The surface that this antibody Fv covered on its target, a BrnT family toxin from Nostocales, was a patch of beta strands bearing aliphatic and aromatic side chains, bordered by acidic loops and a helix near the C terminus. All structures and binding effects described here came from computation, and none was measured.

Target: MSELRFEWDERKAKSNEQKHGVSFNEAETVFYDENARLLYDPEHSLEEDRYILLGMSASLRLLLVCHLYQESQEVIRIISARKATKREHQQYQSFLS

Starting design: VH: EVQLQESGPSLVKPSQTLSLTCSVTGDSVSGGIWSWIRKFPGNKLEYMGYIDLYGATNYHPSLKSRISITRDTSKNQYYLQLNSVTTEDTATYYCARGILDYWGQGTSVTVSS VL: DIVLTQSPATLSVTPGDSVSLSCRASQSVDDYLHWYQQKSHESPRLLIKYANRLHSGIPSRFSGSGSGTDFTLSINSVETEDFGMYFCQQWFGAPATFGGGTKLEIK

The predicted pose of the binder on its target:
């Protein structure tokens, strides 16, 4: 896999970790899960440049990572990350087949 | 306004490779999810697969051994390659964006000797 | 694969009738269920997204309901332009799958 470039707002990263128990350093590892899939969020899925990635972190937790892709700089900007729900675990299981 | 247009041969011989192009205007193929779908005679739709903004591909399991979806971001195009076709691959082929909110007009492909 | 079963296969109606089309999933797809219309010689057109959200530009006589495994597309007062094929489609699981379709035809 090619190296991916990540950025984020450090204040947002701290707030996210306090709220969800997920660091953005862990969240970036989800982008290397070959079974991860982009999801279209009904509220945000067709907005410019916002995406949700459902996948397994290097710490073996299933996460949803909301992010932007800045195509011209080829940089992923992480916006938020949280643990997957039970329904999202079921969804992920379908990616493995 | 987003527009998609399929192009390629209308007739392919069995065992050959079907190659189709989707040309996109009004949006960038380097963002989002870009799909190929086909409709068989009898109005049955099959979702074939997609390529996403990271270049990751996902294919229908029944096609996985012979399908390839690629893109050329400089031309704003993405492609379908289907190897070893048979008459059962005769269908109308569509390209589509995202949650399939924009579709191309479709291109009819017949696989016949 | 998640199987979507649409019923009835064919529905014959007179313009002005109100109808309901069924789509049932073999396992829960939450609200990741979309409805498409395809008229003769046209590409599919998105009608309803995420089970119950009317797509931009679609007449309000179309509506969607349901979640999980049972979904309904409703057309209030069918117009002559509404005849054609209707498909449901899920993107909860991989691969995405379509239902077999319901043909809406004039009686």
């Amino acid at each position: 896999m090619s190296e991916l470039r990540f950025e984020w707002d450090e204040r947002k990263a701290k707030s996210n970790e306090q709220k969800h128990g997920v660091s953005f350093n862990e969240a970036e590892t989800v982008f290397y899960d070959e079974n991860a899939r982009l999801l279209y969020d009904p509220e945000h899925s067709l907005e410019e440049d916002r995406y949700i990635l459902l996948g397994m972190s290097a710490s073996l937790r299933l996460l949803l990572v909301c992010h932007l892709y800045q195509e011209s700089q080829e940089v992923i900007r992480i916006i938020s990350a949280r643990k997957a729900t039970k329904r999202e675990h079921q969804q992920y299981q379908s990616f493995l087949s | 306004e987003v527009q998609l247009q399929e192009s390629g041969p209308s007739l392919v011989k069995p065992s050959q490779t079907l190659s189709l192009t989707c040309s996109v205007t009004g949006d960038s193929v380097s963002g989002g999810i870009w799909s190929w779908i086909r409709k068989f005679p009898g109005n049955k739709l099959e979702y074939m697969g997609y390529i996403d903004l990271y270049g990751a591909t996902n294919y229908h399991p029944s096609l996985k051994s012979r399908i390839s979806i690629t893109r050329d971001t400089s031309k704003n195009q993405y492609y379908l390659q289907l190897n070893s076709v048979t008459t059962e691959d005769t269908a109308t082929y569509y390209c589509a964006r995202g949650i399939l909110d924009y579709w191309g007009q479709g291109t009819s492909v017949t696989v016949s000797s | 694969d998640i199987v979507l079963t649409q019923s009835p296969a064919t529905l014959s109606v007179t313009p002005g009738d109100s109808v309901s089309l069924s789509c049932r999933a073999s396992q829960s797809v939450d609200d990741y269920l979309h409805w498409y219309q395809q008229k003769s010689h046209e590409s599919p057109r998105l009608l309803i997204k995420y089970a119950n959200r009317l797509h931009s530009g679609i007449p309000s006589r179309f509506s969607g309901s349901g979640s999980g495994t049972d979904f309904t597309l409703s057309i209030n007062s069918v117009e002559t332009e509404d005849f054609g094929m209707y498909f449901c489609q899920q993107w909860f699981g991989a691969p995405a799958t379509f239902g077999g379709g319901t043909k809406l035809e004039i009686k």

Numbering runs sequentially along each chain, not by an antibody scheme. Binder residues are marked VH or VL, and unmarked residues belong to the target. Each mutant was compared with the template, the best design up to that point.

## Mutant 1: CDR-L2 and CDR-L3

Two VL edits, R to K at position 53 and A to V at position 94, left predicted affinity about the same. The lysine lost the arginine's hydrogen bond to the P42 backbone, and VH I99 slipped off Y40. Valine, like alanine, lay against F95 and bonded to S94 through its backbone, an interaction that needs no particular side chain. The starting design remained the template.

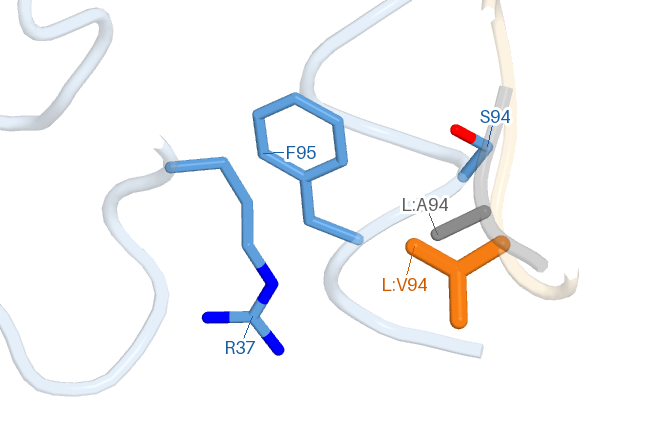
A to V at VL position 94 beside R37, S94 and F95, with the old side chain gray, the new one orange and target residues blue. Each close-up shows one of several predicted models, with close polar atoms joined by dashes; the description keeps to bonds found in a majority of the models.

## Mutant 2: CDR-H1 and CDR-H2

With I to M at position 33 and Y to N at position 54, both in VH, predicted affinity decreased sharply. In the template, VH I33 rested on L38 and Y40, while VH Y54 nestled among F31, L38, Y69 and I76 and hydrogen-bonded to H67. The mutant could not be placed reliably and was dropped. Asparagine is probably too small and polar for that hydrophobic site, though the methionine may have contributed.

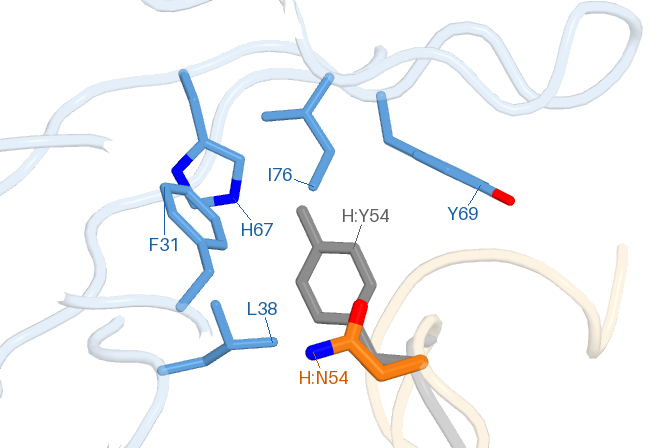
Y to N at VH position 54, overlaid on the template's pose among F31, L38, H67, Y69 and I76.

## Mutant 3: two sites in CDR-H2

Changing Y to G at position 54 and N to K at position 58 in VH put this mutant far behind in the prediction. It was discarded, with no dependable model of its complex. Glycine removed the aromatic ring altogether, and lysine brought a positive charge where asparagine had hydrogen-bonded to the positive R37. Lost packing and repulsion were both plausible causes.

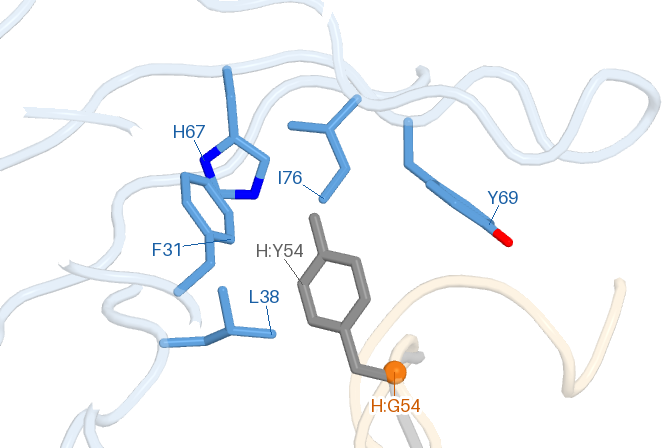
Y to G at VH position 54, overlaid on the template's pose among F31, L38, H67, Y69 and I76.

## Mutant 4: CDR-H1 and CDR-L3

The mutant carrying S to V at VH position 28 and F to Q at VL position 92 was predicted to bind much more weakly. The serine had only grazed E71, whereas the phenylalanine had leaned on Q91 in the helix and bonded to it through the backbone. Losing the ring may have mattered, but the new binding geometry was too uncertain to tell. The template stayed.

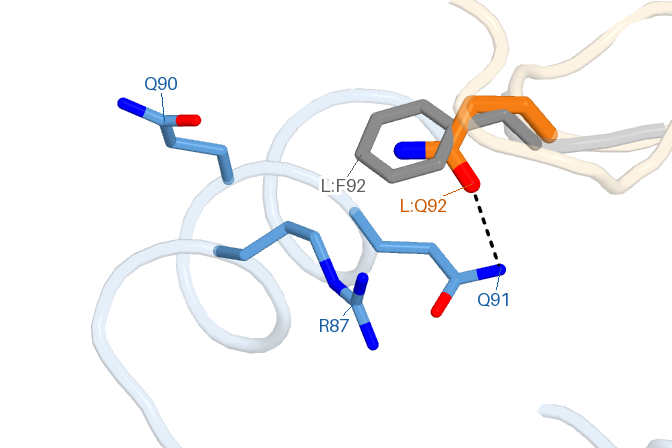
F to Q at VL position 92, near R87, Q90 and Q91.

## Mutant 5: facing the strands

Predicted affinity fell steeply after G to N at position 32 and D to F at position 52 in VH. The glycine backbone had hydrogen-bonded to Y51, and the aspartate had sat against L38. Both replacements added bulk close to the strands, so crowding was a reasonable guess, although no trustworthy complex emerged to check it. Neither edit was kept.

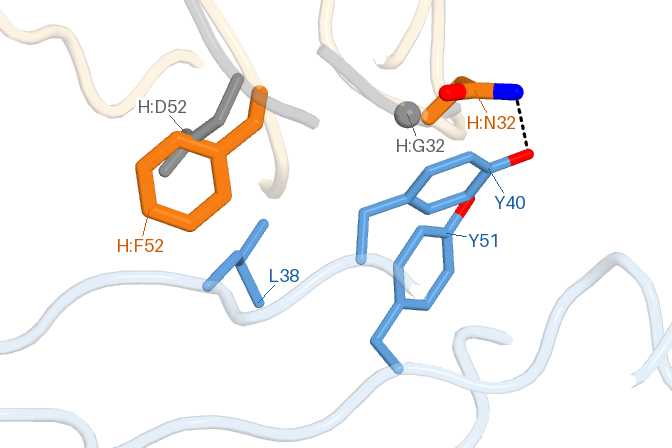
G to N at VH position 32 and D to F at VH position 52, with L38, Y40 and Y51.

## Mutant 6: neighbours in CDR-H1

The VH edits S to H at position 30 and G to Y at position 31 came out level with the template in the prediction. Histidine gave up the serine's hydrogen bond to E71, while tyrosine, replacing a glycine that had skimmed Y51, supplied another. Both rings touched Y69 and E71. This edge apparently had room for large side chains without rewarding them, and the template was unchanged.

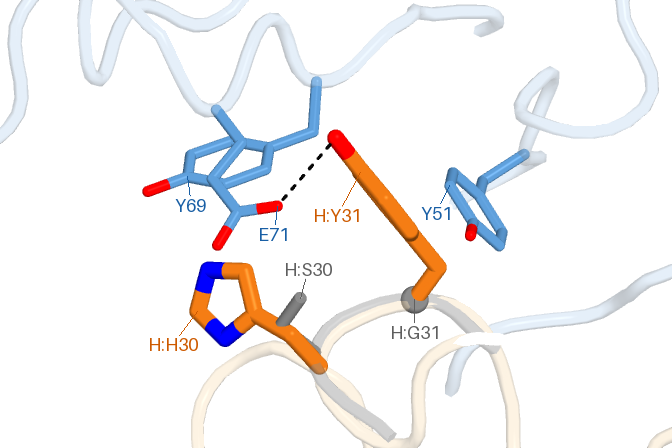
S to H at VH position 30 and G to Y at VH position 31, with Y51, Y69 and E71.

## Mutant 7: CDR-H1 and CDR-L1

Pairing G to Y at VH position 32 with D to E at VL position 30 greatly decreased predicted affinity. The pair gave no reliable complex and was set aside. As with asparagine, a side chain at VH position 32 may have obstructed the backbone's approach to Y51. Glutamate kept the charge of the aspartate that had formed a salt bridge with R87, but its extra length could have disturbed that pairing.

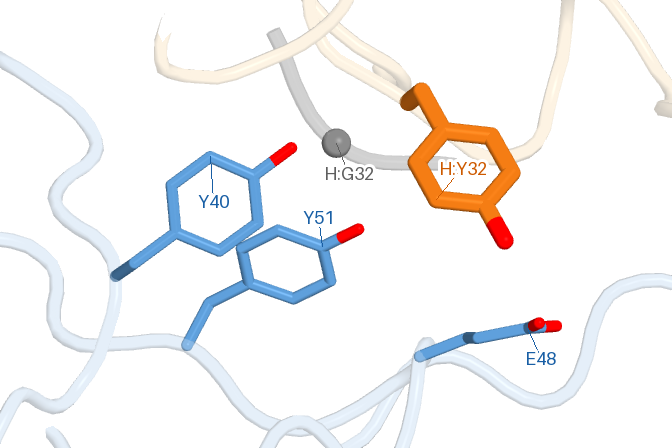
G to Y at VH position 32, near Y40, E48 and Y51.

## Mutant 8: two VL aromatics

In VL, Y to L at position 50 and F to M at position 92 left the mutant far behind in the prediction. The tyrosine had covered P42 and hydrogen-bonded to the Y40 backbone, a bond leucine's side chain cannot make. Methionine replaced the flat ring against Q91 with a flexible chain. Either loss could have been responsible, since the mutant's position on the target was unresolved. The template held.

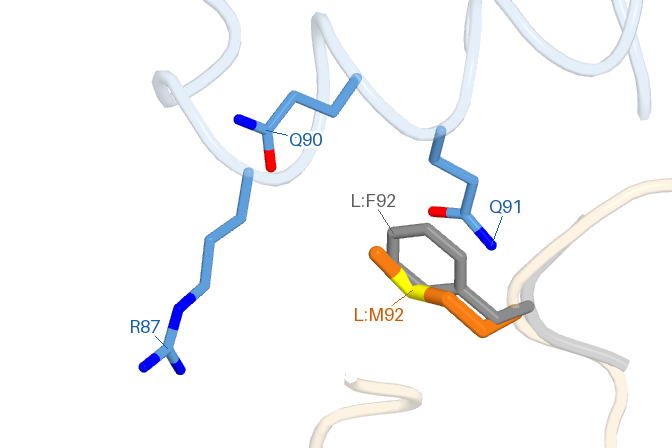
F to M at VL position 92, near R87, Q90 and Q91.

## Mutant 9: CDR-L1 and CDR-L3

In VL, V to W at position 29 and G to L at position 93 put the mutant far ahead in the prediction. The valine had made no lasting target contact, and tryptophan only brushed R87. Leucine settled against Q90 and S94, where glycine had hardly reached S94. Elsewhere, VH Y50 gained packing with F95, VH Y54 with H67, and VH A56 replaced VH N58 against R37.

Leucine plausibly filled a gap along the helix, while tryptophan may have reshaped its own loop, but their effects were not separated. Both entered the new template.

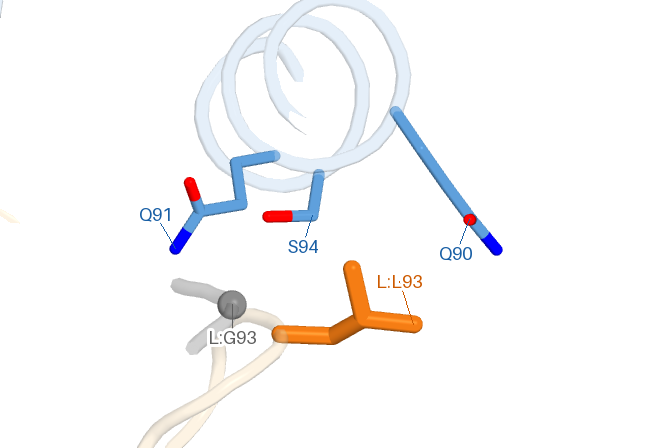
G to L at VL position 93, beside Q90, Q91 and S94.

## Mutant 10: CDR-H2 and CDR-L3

With T to K at VH position 57 and F to W at VL position 92, predicted affinity increased. Lysine retained threonine's backbone hydrogen bond to R37. Tryptophan kept the backbone bond to Q91 and now lay against R87, perhaps because a broad ring suits arginine's flat, charged end. VH S28 and VH Y50 gained hydrogen bonds to E71 and R37, respectively, while some VH packing on H67, R37 and Y40 disappeared. Both edits were carried forward.

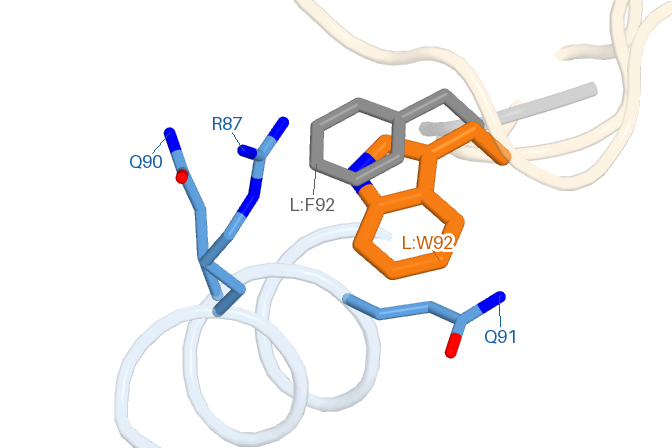
F to W at VL position 92, near R87, Q90 and Q91.

## Mutant 11: CDR-H1 and CDR-H3

Editing S to N at position 28 and R to I at position 97 in VH made little difference to predicted affinity. Asparagine lost the serine's hydrogen bond to E71, and neither residue at VH position 97 steadily touched the target. Renewed packing on H67, R37 and Y40 may have offset the losses, which included the VH Y50 bond to R37 and the VL W92 contact with R87. Neither edit was adopted.

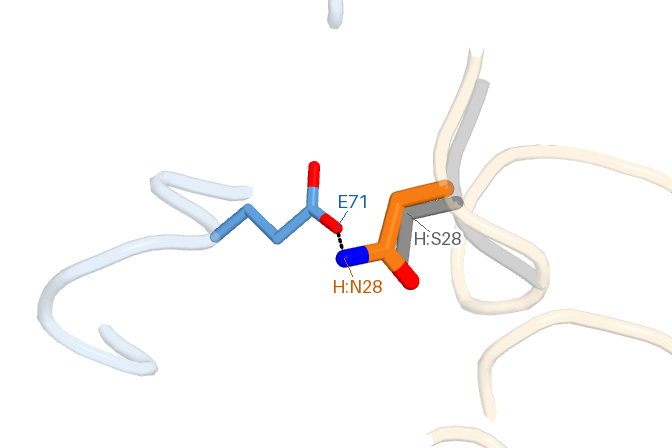
S to N at VH position 28, near E71.

## Mutant 12: CDR-H1 and CDR-H2

The mutant carrying V to K at position 29 and L to M at position 53 in VH was predicted to bind more tightly. Where valine had not engaged the target, lysine formed a salt bridge with D49 in an acidic loop. Methionine occupied leucine's place against L38, Y51 and Y69. The bond from VH S28 to E71 gave way to one from the VH S30 backbone, and VH I99 returned to Y40.

Charge pairing was an attractive explanation, though the flexible methionine may also have fitted better. This mutant became the template.

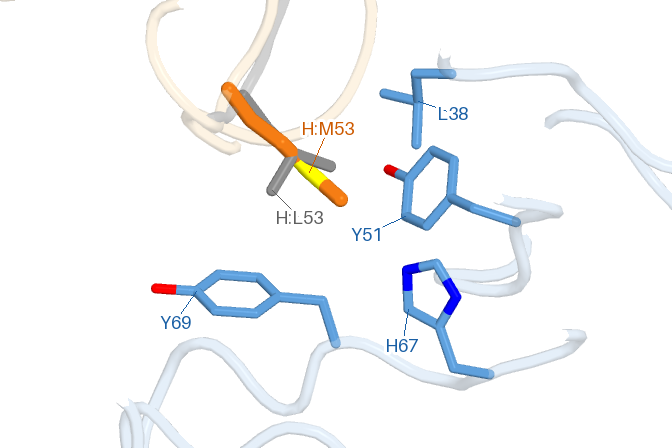
L to M at VH position 53, among L38, Y51, H67 and Y69.

## Mutant 13: strands and helix

Predicted affinity decreased with M to I at VH position 53 and L to G at VL position 93. Isoleucine kept the contacts with L38, Y51 and Y69. Glycine gave up the leucine's packing, by now on Q91 and S94, and neighbouring VL A94 also stopped resting on S94. A looser fit along the helix seemed the likelier cause, and the template was retained.

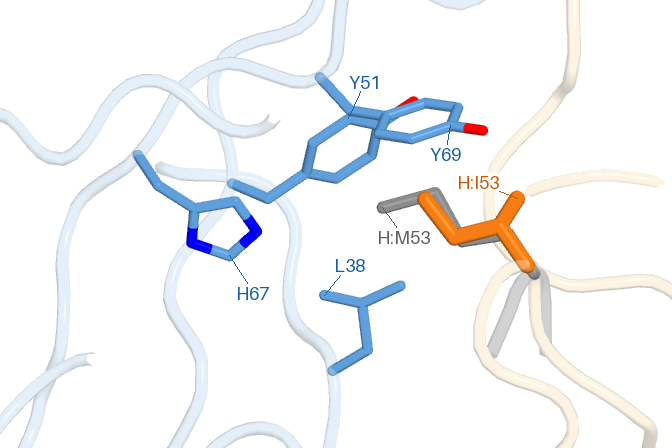
M to I at VH position 53, among L38, Y51, H67 and Y69.

## Mutant 14: around L38

The VH pair I to R at position 33 and M to I at position 53 came out behind in the prediction. Arginine preserved the contacts with Y40 but lost L38, while VH position 53 kept its partners. The VH K29 salt bridge and the VH S30 bonds to E71 also vanished, suggesting that a long, charged residue on this hydrophobic patch had unsettled CDR-H1. The edits went no further.

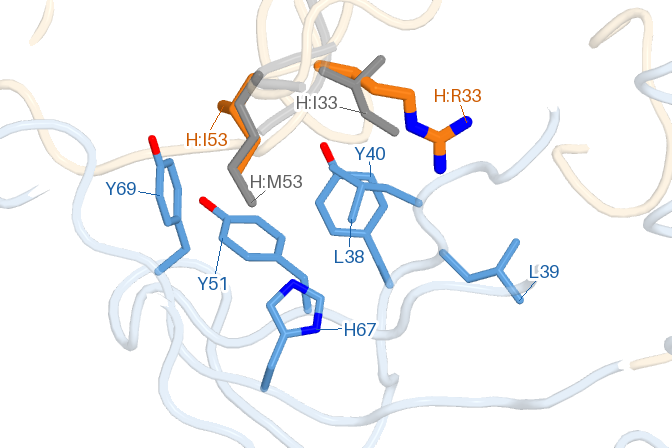
M to I at VH position 53 and I to R at VH position 33, with L38, Y40, Y51 and Y69.

## Mutant 15: CDR-H3 and CDR-L3

After G to D at VH position 98 and L to G at VL position 93, the Fv was predicted to bind more weakly. Aspartate, replacing a glycine that had only grazed Y40, touched Y40 and Y51 and hydrogen-bonded to the latter, but lay near the similarly charged D49. VH I33 lost its hold on Y40, and VL position 93 again lost its packing on the helix. Either edit could have accounted for the decline, and neither was kept.

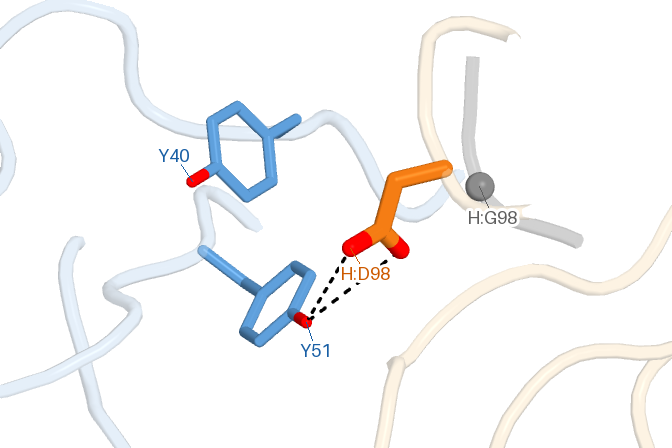
G to D at VH position 98, beside Y40 and Y51.

## Mutant 16: CDR-H2 and CDR-H3

Combining M to I at position 53 and G to D at position 98 in VH left predicted affinity essentially unchanged. Isoleucine met the same residues as methionine. Aspartate this time rested on Y40 and P42, while backbone bonds from CDR-H1 to E71, Y51 and Y40 were lost. The template stayed. Tolerance of this pair suggested, without proving it, that the declines in mutants 13 to 15 owed more to VL G93 and VH R33.

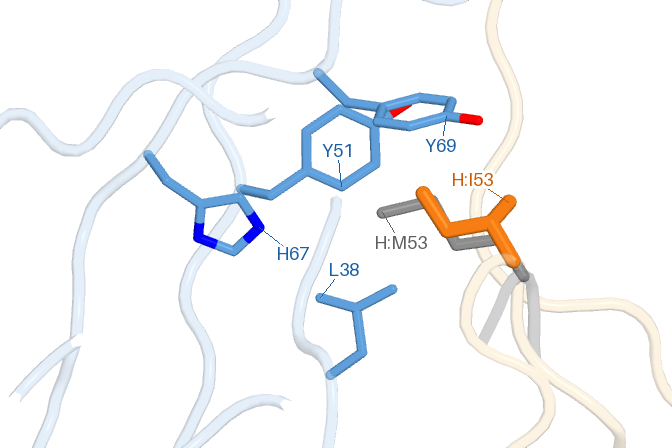
M to I at VH position 53, among L38, Y51, H67 and Y69.

## The resulting design

Mutant 12 was the best overall and came out far ahead of the start in the prediction. It carried VH K29, VH M53 and VH K57, together with VL W29, VL W92 and VL L93.

Final design: VH: EVQLQESGPSLVKPSQTLSLTCSVTGDSKSGGIWSWIRKFPGNKLEYMGYIDMYGAKNYHPSLKSRISITRDTSKNQYYLQLNSVTTEDTATYYCARGILDYWGQGTSVTVSS VL: DIVLTQSPATLSVTPGDSVSLSCRASQSWDDYLHWYQQKSHESPRLLIKYANRLHSGIPSRFSGSGSGTDFTLSINSVETEDFGMYFCQQWWLAPATFGGGTKLEIK

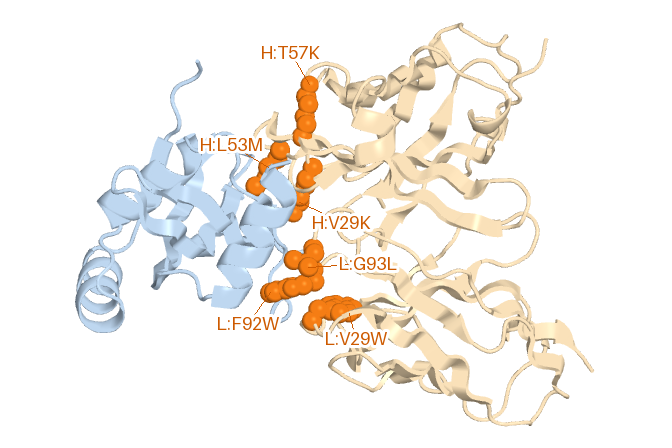
The whole final complex, with the target pale blue, the binder pale orange and side chains that differ from the start as orange spheres.

Because edits always came in pairs, the preferences at single positions remained inferences. On the strands, the predictions favored hydrophobic cover around L38: isoleucine at VH position 33, methionine or a similar nonpolar residue at VH position 53, and tyrosine at VH position 54, reaching F31, I76 and H67. Glycine at VH position 32 suited the close approach to Y51.

Along the helix, they favored an aromatic ring at VL position 92 against R87 and Q91, and leucine at VL position 93 against S94, accompanied by tryptophan at VL position 29. At the acidic rim they favored positive partners, with VH K29 meeting D49 and VL R53 meeting E43 in the final model.

The predictions argued against pairs of edits that removed the rings at VH position 54 or VL positions 50 and 92, enlarged VH G32, put arginine at VH position 33 or returned VL position 93 to glycine. Extra bulk near E71 brought no predicted benefit.